# Mutating a nanobody against a bacterial cytoskeletal protein

The surface this nanobody covers is a stretch of short strands and loops near the C-terminal end of its target, a polymer-forming cytoskeletal protein from bacteria. All structures and binding effects here come from a computer model, and none is measured.

Target: MANTTIGSSIVIEGEITSQEAVVVQGTVKGKIETSQSVFVENSATVEADVTGESVEVSGNVTGNVDAQTRVEIKAEGSMVGDVKSPRILIADGARYKGSIDMGQ

Starting nanobody: QVQLQESGGGLVQPGGSLRLSCAASGTISSLLNAGWYRQAPGKERELVASILGNGNILYAESVEGRFTISRDNVKNTLYLQMNSLKPEDTAMYYCRDFEDGSWGQGTQVTVSS

Numbering is sequential along each chain, with no antibody scheme. Each step mutates the nanobody and is compared with the parent sequence, the best design so far.

## S50->E/L52->N

Q: How does CDR2 take two polar replacements?

A: The pair is predicted to be very damaging, leaving no reliable pose. In the parent, L52 rests against target I90 and Y96, while S50 grazes target I100. Polar groups probably suit this greasy patch poorly.

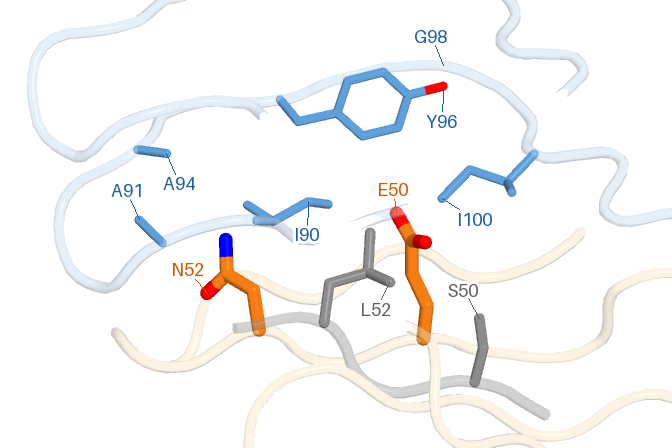
S50->E/L52->N near target I90, Y96 and I100, with old side chains gray, new ones orange and target residues blue. These views use one predicted model apiece and draw its polar contacts as dashes; the description keeps to bonds found in a majority of the models.

## N33->I/G53->I

Q: What about isoleucines in CDR1 and CDR2?

A: They rank far lower, and the model cannot place the nanobody confidently. Both original residues hydrogen-bond to the backbone of target I90. Isoleucine lacks the amide of N33 and may crowd the space at G53.

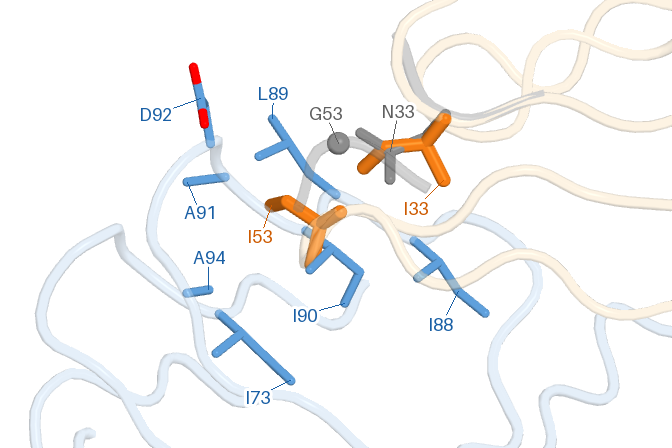
N33->I/G53->I laid onto the parent pose, near target L89 and I90.

## N33->F/G53->V

Q: And phenylalanine and valine at those positions?

A: These are computed to be strongly unfavorable, again without a dependable pose. Hydrophobic bulk seems a poor substitute for the backbone bonds.

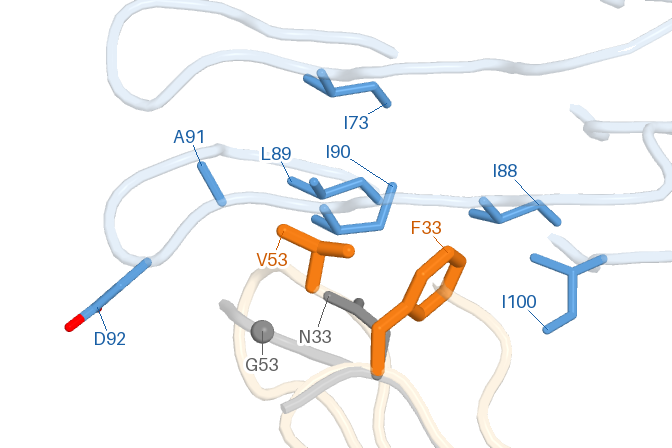
N33->F/G53->V laid onto the parent pose, near target I88, L89 and I90.

## F98->W/G101->A

Q: What happens when two CDR3 residues grow?

A: The variant falls far behind in the prediction. Like F98, tryptophan pairs backbones with target I88 and lies against target I100 and M102. Alanine, like glycine, only skims target P86 and R87. The contacts do not explain the drop.

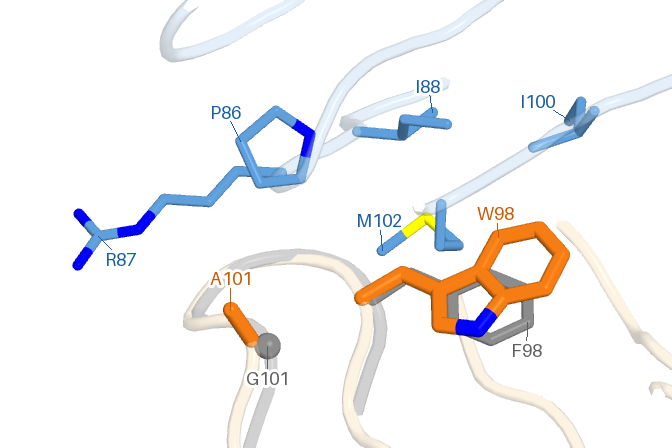
F98->W/G101->A beside target P86, R87, I88, I100 and M102.

## R96->T/F98->Y

Q: How do two hydroxyl-bearing residues fare in CDR3?

A: They are predicted to be tolerated, ranking about level, so the parent stays. Threonine loses the bond from R96 to the target G103 backbone and most contact with target M102. Tyrosine keeps the contacts of F98 and adds packing against target I88, which may compensate.

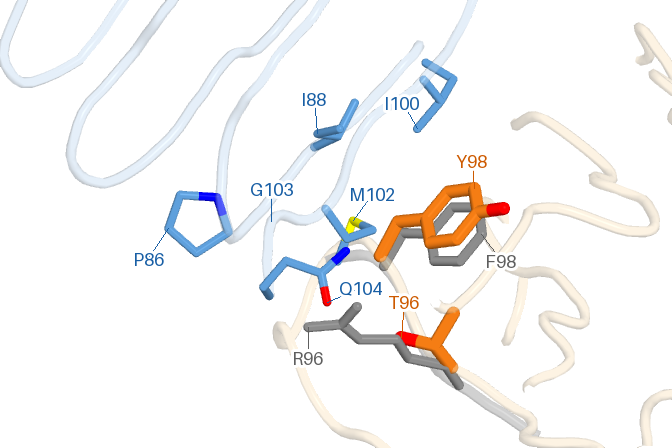
R96->T/F98->Y beside target I88, I100, M102 and G103.

## G53->I/R96->T

Q: What if that threonine accompanies isoleucine in CDR2?

A: This is expected to hurt. I53 meets target D92 and gives up the backbone bond to target I90, while nanobody N33 and N54 lose their packing on I90. Nanobody Y37 gains bonds to the backbone of target I100 and M102, suggesting a shifted, poorer fit.

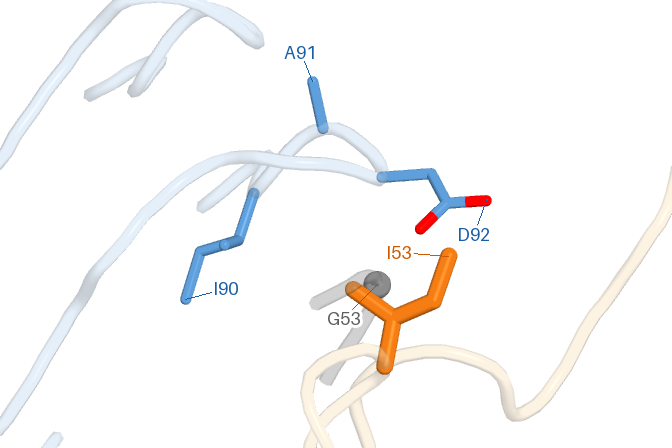
G53->I beside target I90, A91 and D92.

## L52->F/R96->T

Q: And if it accompanies an aromatic ring in CDR2?

A: The design ranks much lower, with no trustworthy pose. Since T96 appears in a tolerated pair, suspicion falls on phenylalanine, perhaps too large for leucine's place against target I90 and Y96.

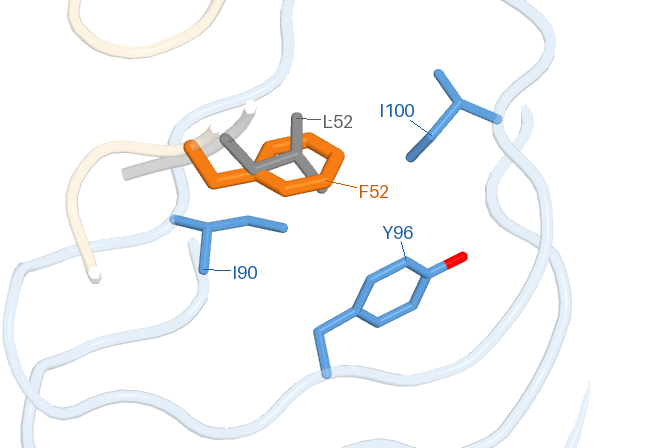
L52->F near target I90, Y96 and I100.

## N54->V/D100->N

Q: What comes of valine in CDR2 and one less charge in CDR3?

A: The pair is predicted to be highly damaging. V54 touches target D92, losing asparagine's packing on target I90 and bond to the target A94 backbone. Neighboring G53 also loses its bond to I90, so valine may unsettle the loop. Nanobody position 100 only brushes target R87 either way.

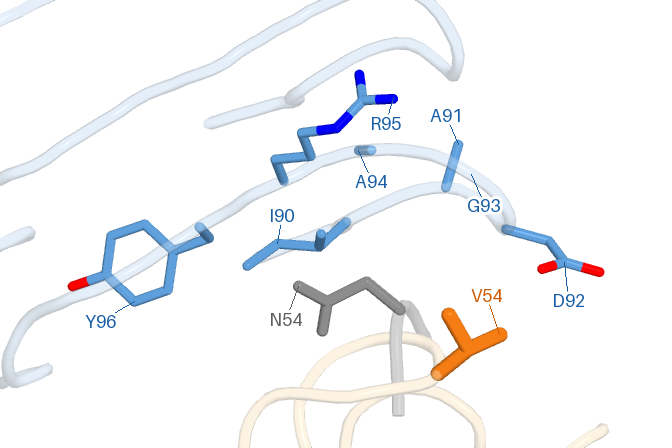
N54->V beside target I90, D92 and A94.

## G53->Y/R96->Y

Q: How do tyrosines fare in CDR2 and CDR3?

A: They come out far behind in the prediction, and the pose is uncertain. A ring may not fit where G53 meets target I90, and tyrosine may not reproduce arginine's bond to target G103.

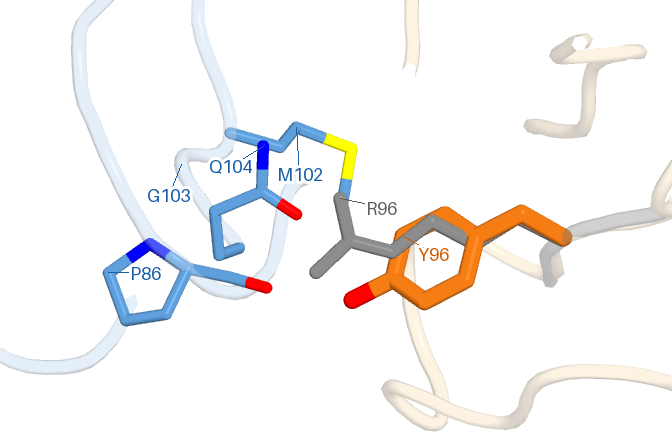
R96->Y laid onto the parent pose, near target M102, G103 and Q104.

## N33->W/N54->W

Q: What if two asparagines become tryptophans?

A: This is computed to be very unfavorable, with no convincing pose. The small amides bond to the backbone of target I90 and A94, where large rings probably lack room.

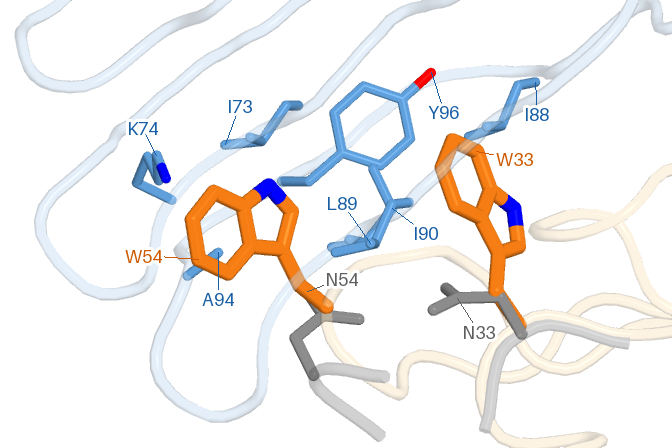
N33->W/N54->W laid onto the parent pose, near target L89, I90 and A94.

## G53->L/F98->I

Q: What do aliphatic side chains do at these backbone-pairing positions?

A: They are expected to hurt badly, and no reliable pose emerges. Leucine may obstruct the approach to target I90, while isoleucine removes the ring covering target I100 and M102.

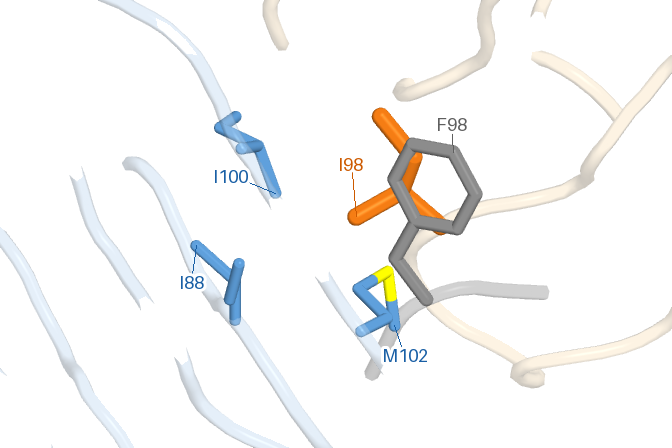
F98->I near target I88, I100 and M102.

## N33->D/R96->L

Q: How about adding an acid and removing a base?

A: The variant ranks far lower and cannot be placed with confidence. Neither new side chain normally donates hydrogen bonds, which plausibly costs the links to target I90 and G103.

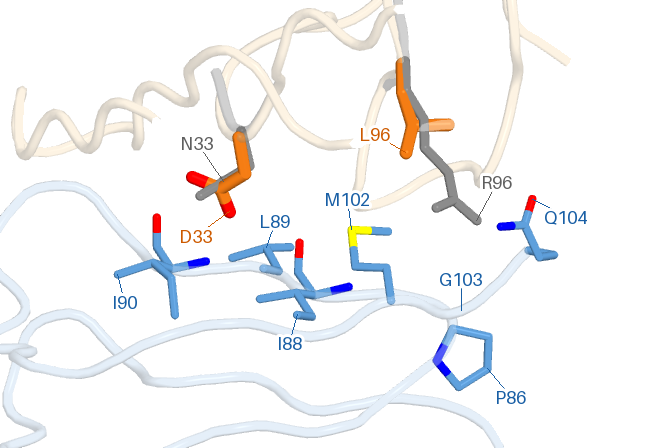
N33->D/R96->L laid onto the parent pose, near target I90, M102 and G103.

## I28->D/N56->Y

Q: What about an acid in CDR1 and a ring in CDR2?

A: The pair is predicted to be advantageous and becomes the parent sequence. N56 bonds to the backbone of target Y96, whereas tyrosine lies against target Y96 and K97 and bonds to the target G98 backbone. Position 28 makes no lasting contact, so the broader packing is the likelier cause, though it is not tested alone.

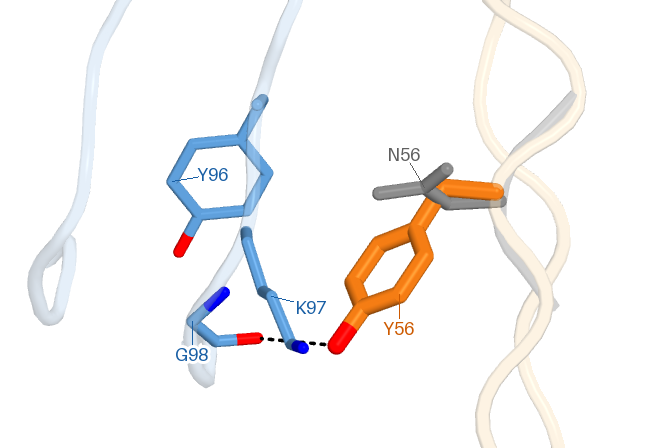
N56->Y beside target Y96, K97 and G98.

## Y56->I/D97->I

Q: What if isoleucine replaces that tyrosine and a CDR3 aspartate?

A: This falls far behind the new parent in the prediction. I56 only grazes target Y96, losing target K97 and G98, and position 97 loses its faint touch on target M102. New contacts from nanobody L47 and E99 apparently cannot compensate.

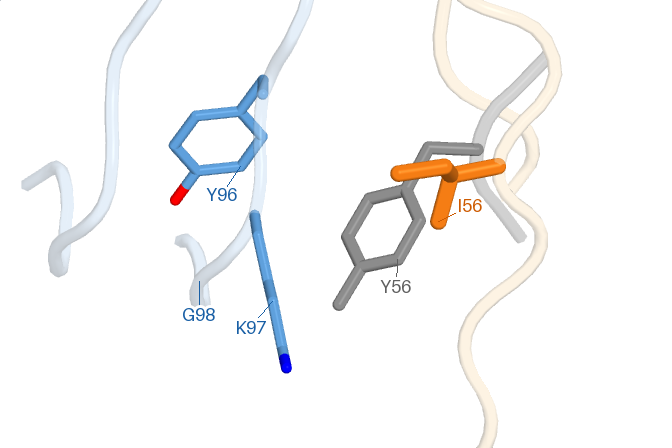
Y56->I beside target Y96, K97 and G98.

## F98->V/E99->D

Q: What happens when two CDR3 side chains shrink?

A: The change is computed to be strongly unfavorable, leaving the pose unresolved. Valine probably covers less of target I100 and M102, and aspartate may fall short of target L89, which E99 leans on.

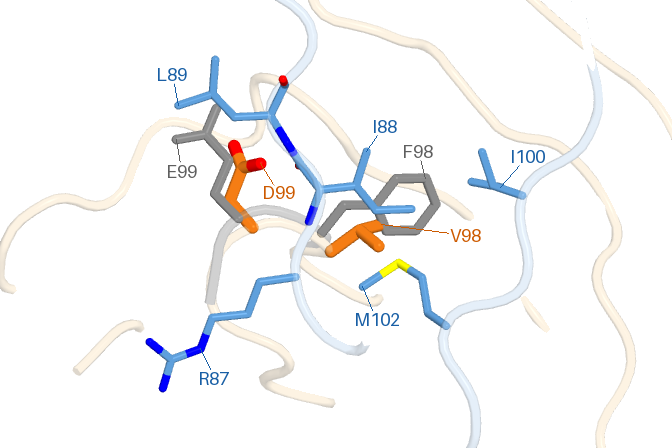
F98->V/E99->D laid onto the parent pose, near target L89, I100 and M102.

## F98->P/E99->K

Q: And proline with a charge reversal?

A: These are predicted to be severely damaging, with no credible pose. Proline has no backbone NH, which may disrupt pairing with target I88, and lysine brings positive charge near target R87.

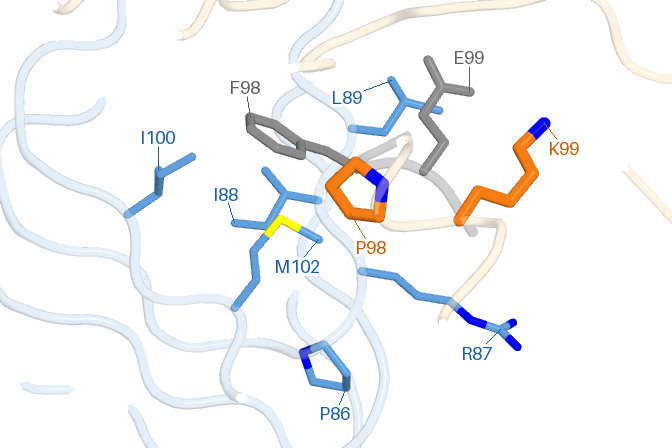
F98->P/E99->K laid onto the parent pose, near target R87, I88 and L89.

## L32->S/N54->S

Q: How do serines fare in CDR1 and CDR2?

A: They rank higher and are carried forward. Position 32 has no stable target contact before or after. S54 trades asparagine's packing and bond to target A94 for light touches on target I90, A91, D92 and A94. The contacts do not explain the gain, though a small polar residue may suit this turn.

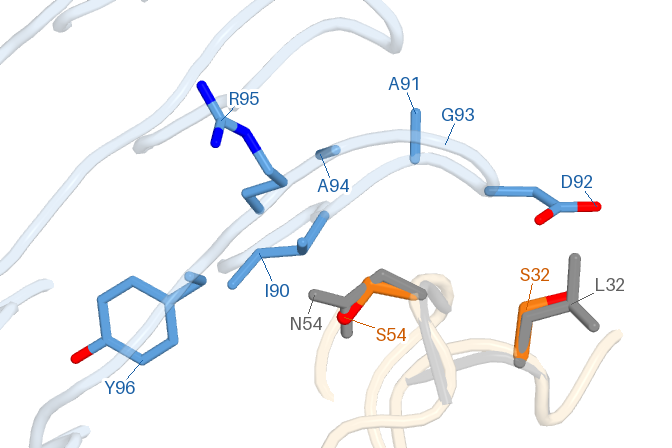
L32->S/N54->S with target I90, A91, D92 and A94.

## L52->V/L58->K

Q: What do valine and lysine do in place of two CDR2 leucines?

A: They are expected to help, and both are kept. V52 stays on target I90 and exchanges target Y96 for I100. K58 settles against target S99, which leucine only skims. Valine may fit the hydrophobic patch better, while lysine suits a polar neighbor, but their effects are not separated.

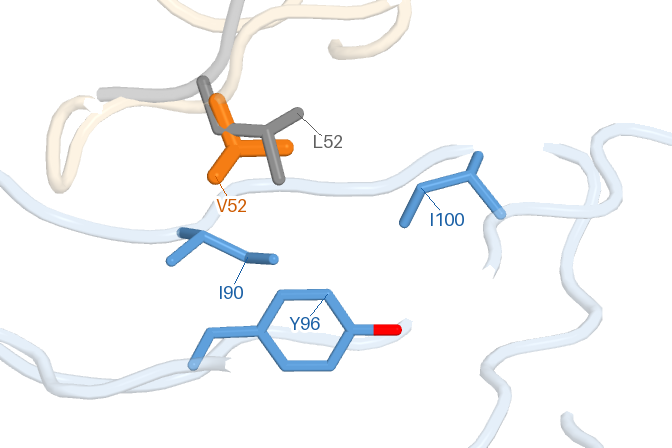
L52->V beside target I90, Y96 and I100.

## The resulting nanobody

The best design carries I28->D/L32->S/L52->V/N54->S/N56->Y/L58->K. It ranks far above the start, and its predicted interface is confident.

Final sequence: QVQLQESGGGLVQPGGSLRLSCAASGTDSSLSNAGWYRQAPGKERELVASIVGSGYIKYAESVEGRFTISRDNVKNTLYLQMNSLKPEDTAMYYCRDFEDGSWGQGTQVTVSS

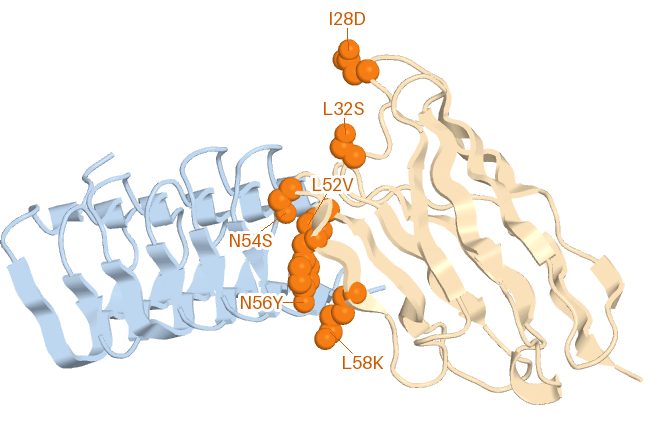
The final complex, with the target pale blue, the nanobody pale orange and mutated side chains as orange spheres.

## What this target wants

The predictions favor hydrogen bonds to the target's backbone, flanked by well-sized hydrophobic packing. Nanobody N33 and G53 hold the backbone of target I90, and every variant replacing either ranks lower. Nanobody F98 pairs with target I88 and covers target I100 and M102, while E99 rests on target L89. Nanobody R96 reaches the backbone of target G103 and Q104, although R96->T/F98->Y is tolerated.

In CDR2, the predictions favor a compact hydrophobic residue at 52 against target I90 and I100, a small polar one at 54 by target A94, tyrosine at 56 over target Y96 and K97, and lysine at 58 against target S99.

They argue against any side chain at nanobody position 53, polar or aromatic residues at 52, hydrophobic ones at 33 or 54, and straying from phenylalanine or tyrosine at 98. Since all mutations come in pairs, these single-position preferences remain inferences.